The target is a type II toxin-antitoxin system RelE/ParE family toxin from Bacillota.

Target sequence: MRIHFSSTKIEKILTNERLINRNYNKEHAKRIKSRLTELQSARNLSEIPQTPPPRRHKLNGDYRDCWGIDYSRNFRIIIEPMGNFDISDLSTITEVKIVTLEDYH

Starting minibinder: NYIFSDFLDNVKNLQDFEKFIAKLRKSMEEALKELPPEDREIYKKIYKRAKKMFMEMFEEKMEEAEKQ

A model of the two together, with the target as the first chain:
Amino acid sequence: MRIHFSSTKIEKILTNERLINRNYNKEHAKRIKSRLTELQSARNLSEIPQTPPPRRHKLNGDYRDCWGIDYSRNFRIIIEPMGNFDISDLSTITEVKIVTLEDYH
Amino acid sequence: NYIFSDFLDNVKNLQDFEKFIAKLRKSMEEALKELPPEDREIYKKIYKRAKKMFMEMFEEKMEEAEKQ
């Protein structure tokens, strides 16, 4: 998919393996790199599994237009679909914006 | 933009590339252990596309090095 970023700071970190390794522990950095590779290489959002390890899930509240992609048991990447898409058909979502990475639970 | 824009700085020769691909394969194999059967085939396709993308990036780098 085409990947966008919510800020230049998050873009700089997530596009540089060295900076990922510097900003996250070894296990999280490995998993973040795997999730980002999967997001880049998927044709659309429907290809990202709803089961572990990524466990793609729809978000609510302040993130009601977003999806979560797990990179550990308690941590996820928040993505927002971009462009023209039908929310009822995830195969129409071919561009996403990485909003943030967060601790959740 | 592609993820890991510094890939070309860290992978300078065929040996570096082979080590990088071995790590990528190991990560895929770990994920396949957790995935139900219906998700494994699509996940393998994602991995193959990722490998092809990194291979093309590496080949382009090696071609540029030959022109210098």
């Amino acid at each position: 998919m085409r990947i966008h970023f919510s800020s230049t700071k998050i873009e700089k970190i997530l596009t540089n393996e060295r900076l990922i390794n510097r900003n996250y522990n070894k296990e999280h950095a490995k998993r973040i790199k795997s999730r980002l590779t999967e997001l880049q290489s998927a044709r659309n959002l429907s290809e990202i599994p709803q089961t572990p390890p990524p466990r793609r899930h729809k978000l609510n509240g302040d993130y009601r237009d977003c999806w979560g992609i797990d990179y550990s048991r308690n941590f996820r990447i928040i993505i927002e679909p971009m462009g023209n898409f039908d929310i009822s058909d995830l195969s129409t979502i071919t561009e996403v914006k990485i909003v943030t990475l967060e601790d959740y639970h | 933009n592609y993820i890991f824009s510094d890939f070309l700085d860290n992978v300078k020769n065929l040996q570096d590339f082979e080590k990088f691909i071995a790590k990528l394969r190991k990560s895929m194999e770990e994920a396949l252990k957790e995935l139900p059967p219906e998700d494994r085939e699509i996940y393998k396709k994602i991995y193959k596309r990722a490998k092809k993308m990194f291979m093309e990036m590496f080949e382009e780098k090696m071609e540029e090095a030959e022109k210098q």

All structures here are predicted, and every binding outcome is computed from them rather than measured.

Problem: What does Y2K, in the binder's first helix, do to the starting design?

Solution: It is predicted to destabilize the complex severely. Y2 only grazes target T15 and Q40, yet the mutant cannot be placed reliably. Such light contacts do not explain the loss. The starting design remains the reference, the design each step modifies and is compared with.

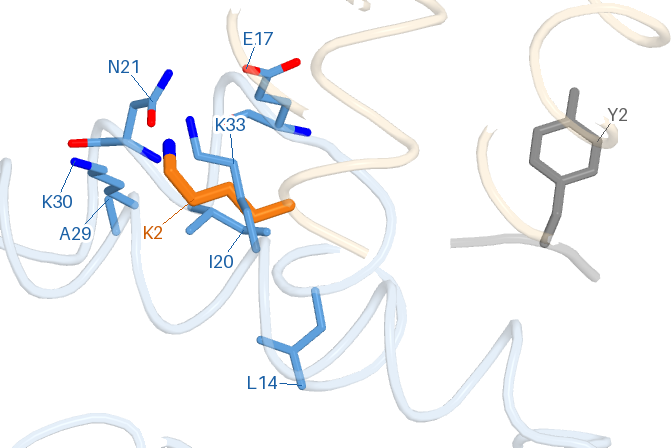
Y2K overlaid on the earlier pose near target E17, I20 and K33, with the old side chain gray, the new one orange and target residues blue. Here and below, any dashes link polar atoms that lie close in one sampled model; some don't hold up in repeat predictions, and the text doesn't count them.

Problem: How does E34Q/D39E, in helices 2 and 3, fare?

Solution: It ranks better and becomes the reference. Q34 keeps target P53 but loses P52. Like D39, E39 rests against target P49 and hydrogen-bonds to T51, but it also bonds to the Q50 backbone. Glutamate's longer reach may help, though neither mutation is tested alone.

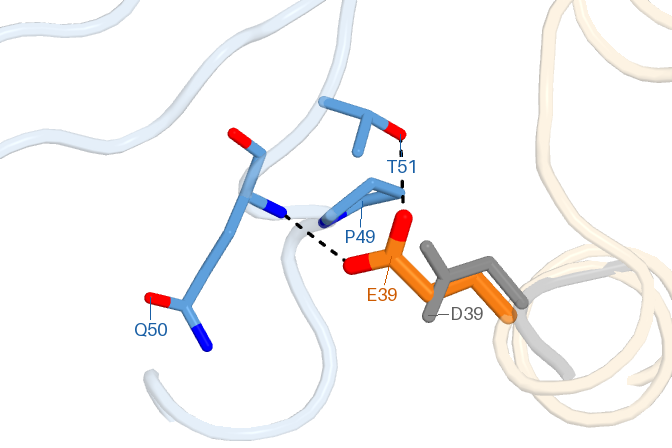
D39E beside target P49, Q50 and T51.

Problem: What follows from D6G in helix 1?

Solution: Binding is predicted to strengthen, and the mutation is kept. D6 lies against target N16, whereas G6 just brushes T15 and E17. Binder F4 gains target I3 and T15, and binder F7 gains L36. Removing the side chain plausibly lets these aromatic neighbours settle closer.

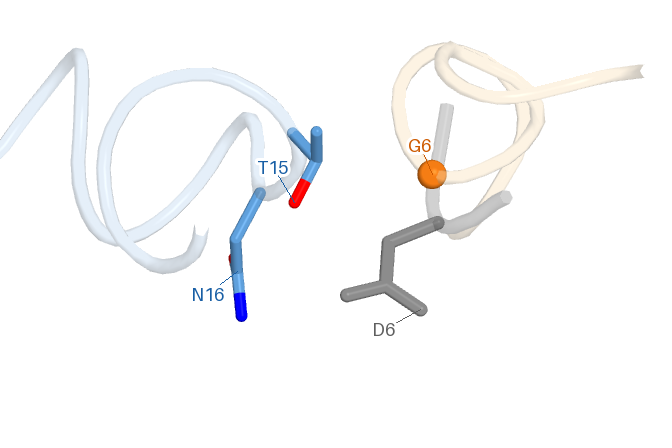
D6G with target T15 and N16.

Problem: How does I3T/E39W, in helices 1 and 3, compare?

Solution: It ranks far worse. Binder I3 contacts target I3, F5 and Q40, while the smaller, polar threonine only skims Q40. W39 lies against target I48 and P49 but loses the hydrogen bonds to Q50 and T51. Either loss could be responsible.

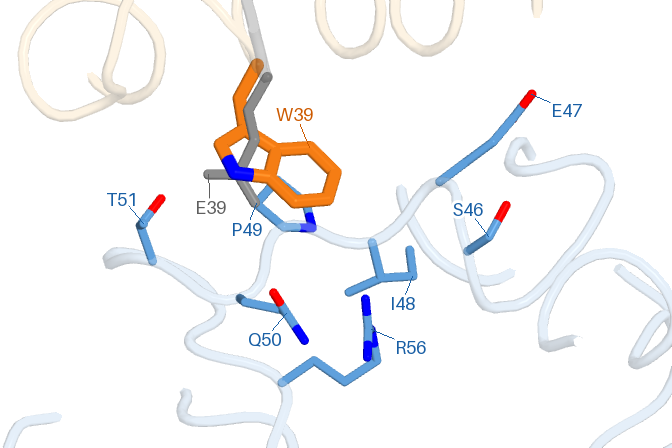
E39W among target I48, P49, Q50 and T51.

Problem: What is the effect of Y43F/M53F in helix 3?

Solution: The predicted effect is strongly negative. F43 still touches target E38 and P49 but lacks the hydroxyl that bonds to E38, and F53 loses methionine's contact with target Q40. Binder Y47 picks up a hydrogen bond to E38, apparently without making up the difference.

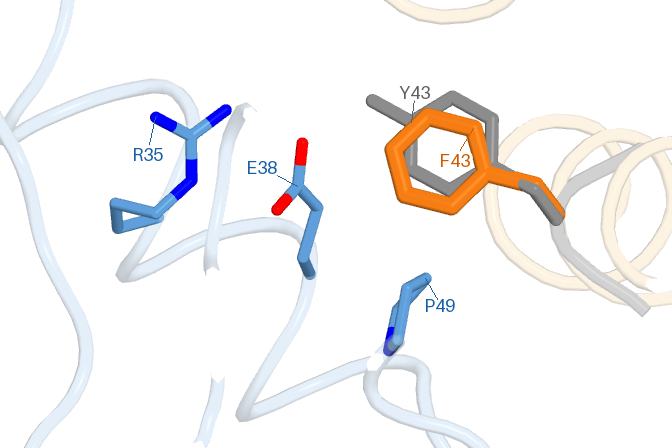
Y43F near target R35, E38 and P49.

Problem: What happens with E30R/E39A, in helices 2 and 3?

Solution: By the model, this variant is much less likely to bind. E30 has no stable partner, while R30 puts positive charge near target K30. A39 cannot make glutamate's hydrogen bonds to target Q50 and T51, and hardly reaches P49. Repulsion and lost bonds may both contribute.

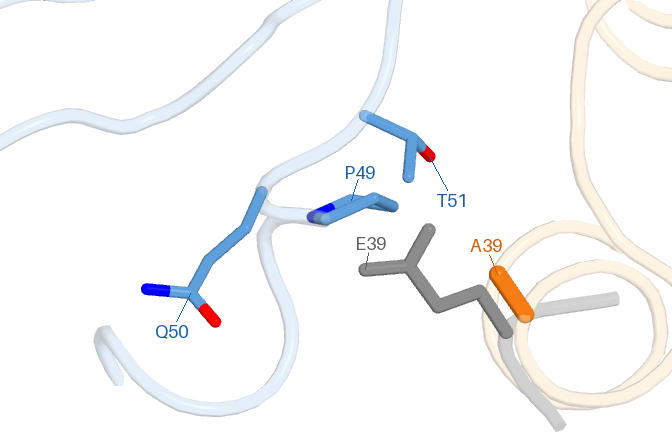
E39A facing target P49, Q50 and T51.

Problem: Where does F7K/S27L, in helices 1 and 2, rank?

Solution: It falls far below the reference, with no reliable placement on the target. F7 normally sits against target I20, K33 and L36, while S27 merely grazes K30 and S34. A charge in that largely nonpolar patch is a likely cause, but this step cannot separate the mutations.

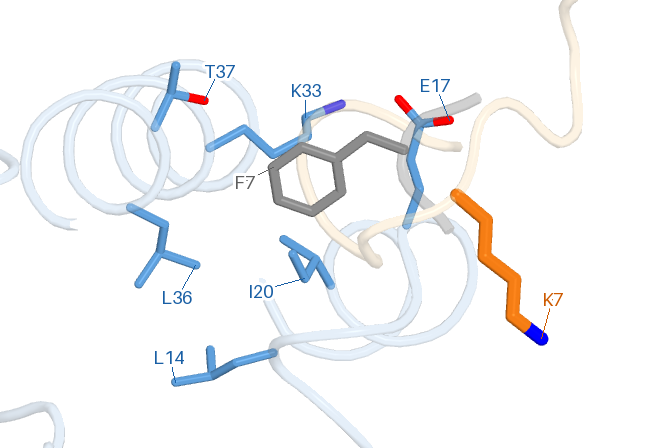
F7K overlaid on the earlier pose, with target I20, K33 and L36.

Problem: What does Y43A do on its own?

Solution: It is predicted to weaken binding greatly. Alanine loses both the hydrogen bond to target E38 and the ring's packing against E38 and P49. Binder E39 also loses its bond to the target Q50 backbone, suggesting that tyrosine helps position this part of helix 3.

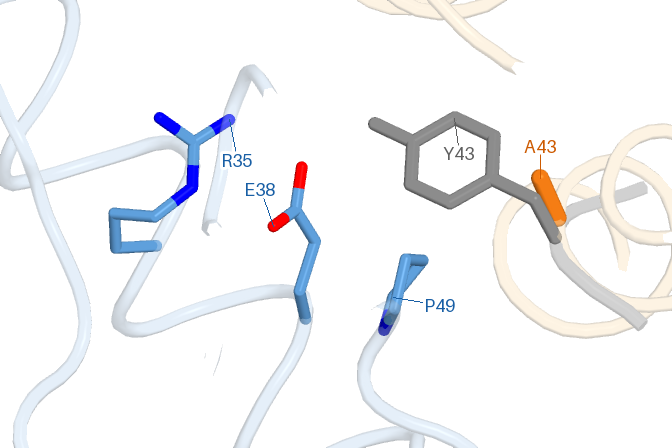
Y43A with target R35, E38 and P49.

Problem: How does I42T/I46V/A65L, all in helix 3, fare?

Solution: It ranks about the same and is not carried forward. T42 retains target E47, and V46 retains target E38, A42 and E47 while adding S41. Position 65 has no lasting target contact either way. The smaller side chains at 42 and 46 seem sufficient.

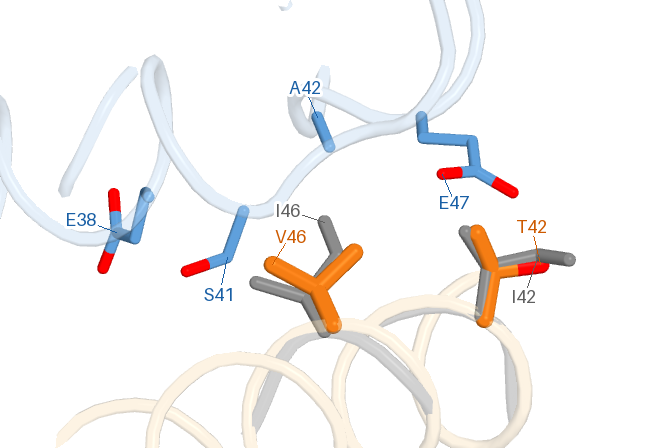
I42T/I46V beside target E38, S41, A42 and E47.

Problem: What comes of N1Q/E39R, at the N-terminus and in helix 3?

Solution: The pair is predicted to destabilize the complex. Q1 loses a faint contact with target Q40. R39 gives up glutamate's contacts with target P49, Q50 and T51 and approaches the similarly charged R56. Charge reversal is the likelier cause, though it is not isolated.

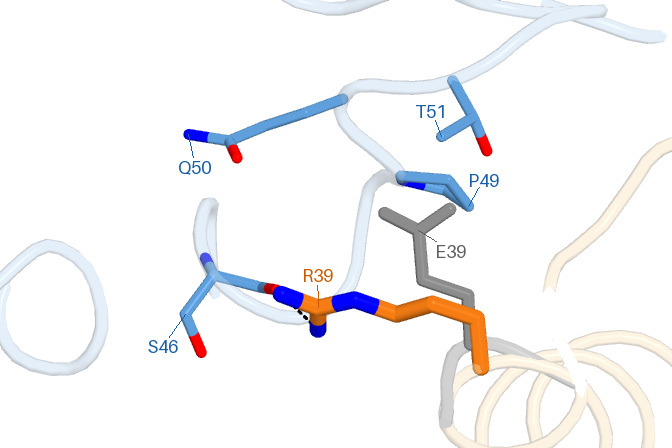
E39R near target S46, P49, Q50 and T51.

Problem: How does F7K fare alone?

Solution: It ranks far worse. Lysine only brushes target E17 and K33, abandoning I20 and L36, and binder F4 loses target I3 and Q40. F7K is therefore damaging without S27L, probably because this patch needs a hydrophobic partner.

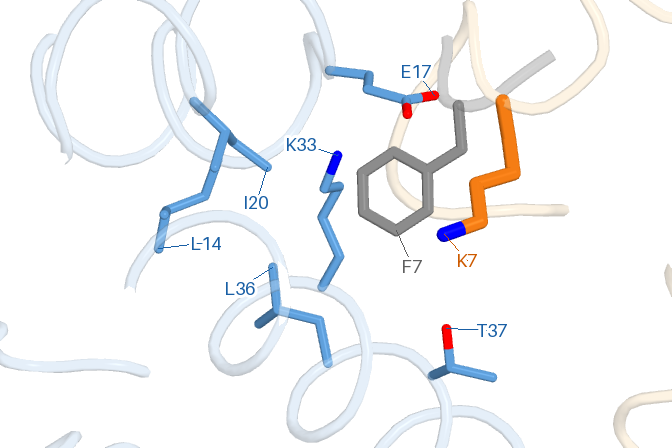
F7K among target E17, I20, K33 and L36.

Problem: What does L24F in helix 2 do?

Solution: Predicted binding is essentially unchanged, so the reference stays. The larger ring meets target T37 more fully, and binder F4 gains target L14, but binder I3 loses target Q40. These changes may offset each other.

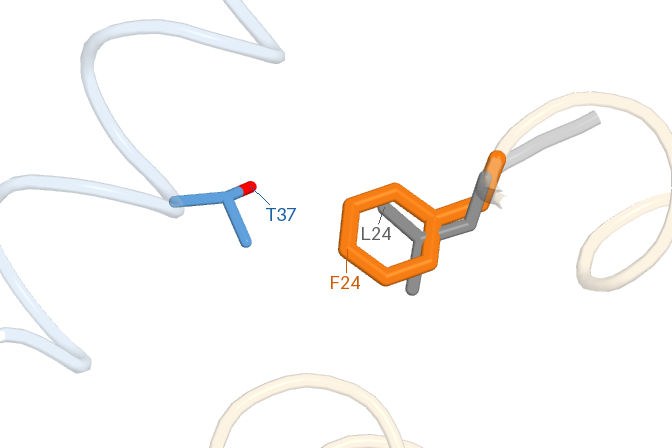
L24F next to target T37.

Problem: What is the result of G6Y/S27N, in helices 1 and 2?

Solution: Binding is predicted to weaken sharply. Y6 bonds to the target L14 backbone and touches T15, E17 and I20, but binder F7 loses target I20 and L36. N27, like serine, only skims target K30 and S34. The bulky tyrosine seems to win its contacts at the expense of more valuable ones.

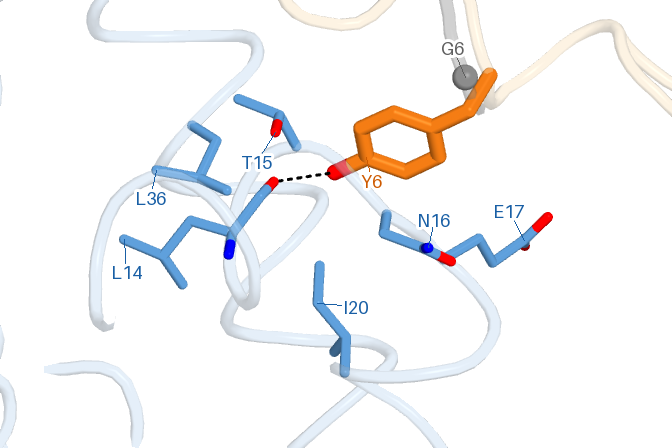
G6Y with target L14, T15, E17 and I20.

Problem: How does Y2K/F4M/F54Y, in helices 1 and 3, compare?

Solution: It is predicted to stabilize the complex and becomes the reference. Where Y2 has no steady partner, K2 forms a salt bridge with target E11 and touches T15. M4 keeps target Q40 and trades I3, T15 and L36 for T37. Y54 keeps the ring against target T37 and adds a hydrogen bond to it.

No single mutation can be credited. Y2K alone ranks far worse in the starting design, so its effect seems to depend on the surrounding sequence.

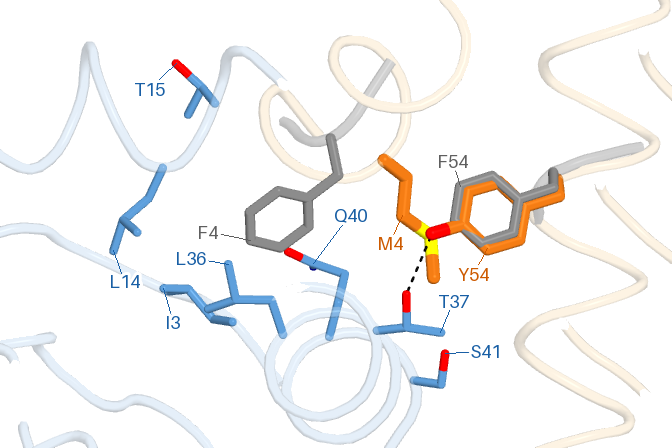
F4M/F54Y near target L36, T37 and Q40.

Problem: What follows from L35K/R49M/M53L, in helix 3 and the loop before it?

Solution: The model finds binding much less likely and cannot place the variant with confidence. In the reference, L35 touches target P49 and M53 touches target S41. R49, although near target R43, bonds to the S41 backbone and forms a salt bridge with E47. Methionine cannot reproduce those polar interactions, and lysine may suit proline poorly, but the individual costs are unknown.

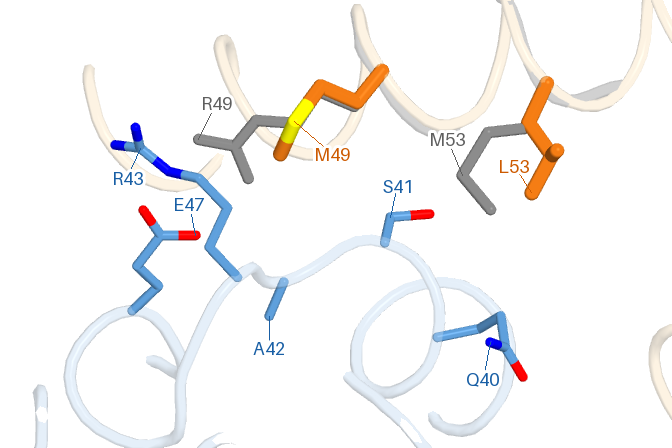
R49M/M53L overlaid on the earlier pose, with target S41, R43 and E47.

Problem: What does Y43F do by itself?

Solution: The predicted effect is negative. The ring stays against target E38 and P49 but loses its hydrogen bond to E38, which binder Y47 again takes up. With the mutation isolated, the hydroxyl at position 43 appears useful in its own right.

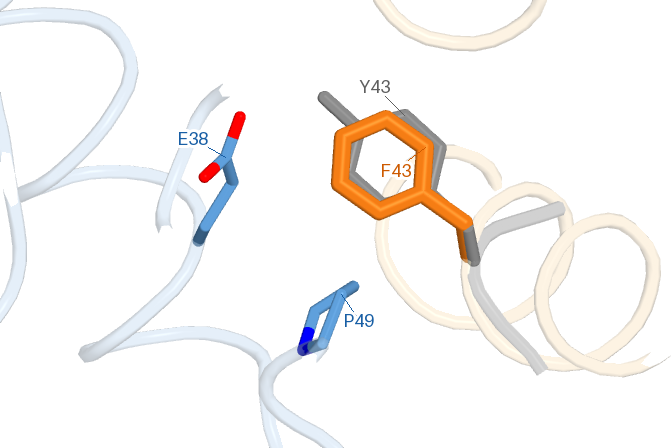
Y43F beside target E38 and P49.

Problem: Where does Q34R/I46L, in helices 2 and 3, rank?

Solution: It ranks far worse. Q34 rests against target P52 and P53 in this reference, whereas arginine scarcely meets them. L46 keeps target A42 and E47 and gains a backbone hydrogen bond to S41, but loses E38. Poorer fit at either site could explain the drop.

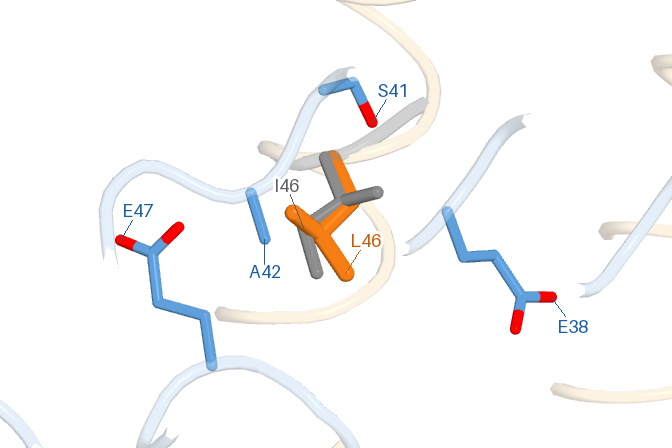
I46L with target E38, S41, A42 and E47.

Problem: What happens with I46N in helix 3?

Solution: The predicted effect is about neutral, and the reference stays. Asparagine loses target E47 but hydrogen-bonds to S41 and the backbones of E38 and A42. Polar bonds apparently substitute for isoleucine's packing.

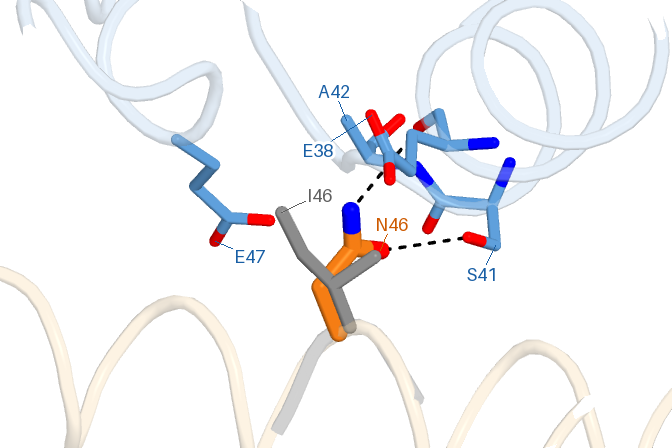
I46N among target E38, S41, A42 and E47.

The best design carries Y2K/F4M/D6G/E34Q/D39E/F54Y. It ranks far better than the start, and its interface is predicted with confidence.

Final sequence: NKIMSGFLDNVKNLQDFEKFIAKLRKSMEEALKQLPPEEREIYKKIYKRAKKMYMEMFEEKMEEAEKQ

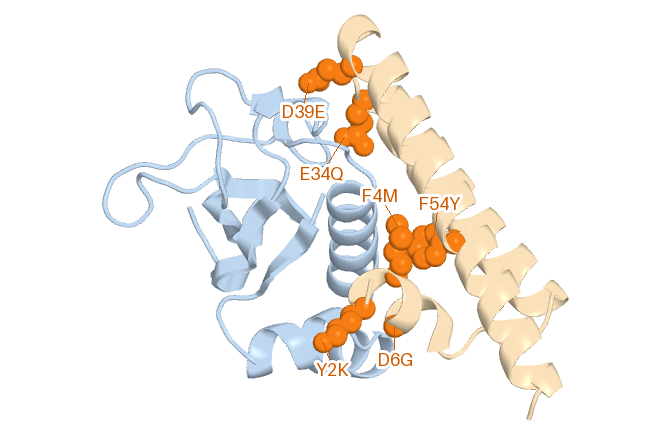
The final complex, with the target pale blue, the binder pale orange and side chains changed from the start as orange spheres.

In helix 1, the predictions favor hydrophobic side chains at binder I3, against target I3, F5 and L36, and at binder F7, against target I20, K33 and L36, with glycine at position 6 apparently leaving them room. In helix 3, they favor glutamate at 39 to reach target Q50 and T51, and tyrosine at 43 to cover target P49 and bond to E38.

Binder K2, M4 and Y54 are supported only as a group, and the case for keeping Q34, L35, R49 and M53 also rests on combined mutations. Position 42 tolerates threonine, and position 46 valine or asparagine. The predictions disfavor lysine at 7 and losing the ring or hydroxyl at 43. Less directly, they warn against a small polar residue at 3, bulk at 6, and positive charge facing target K30 or R56.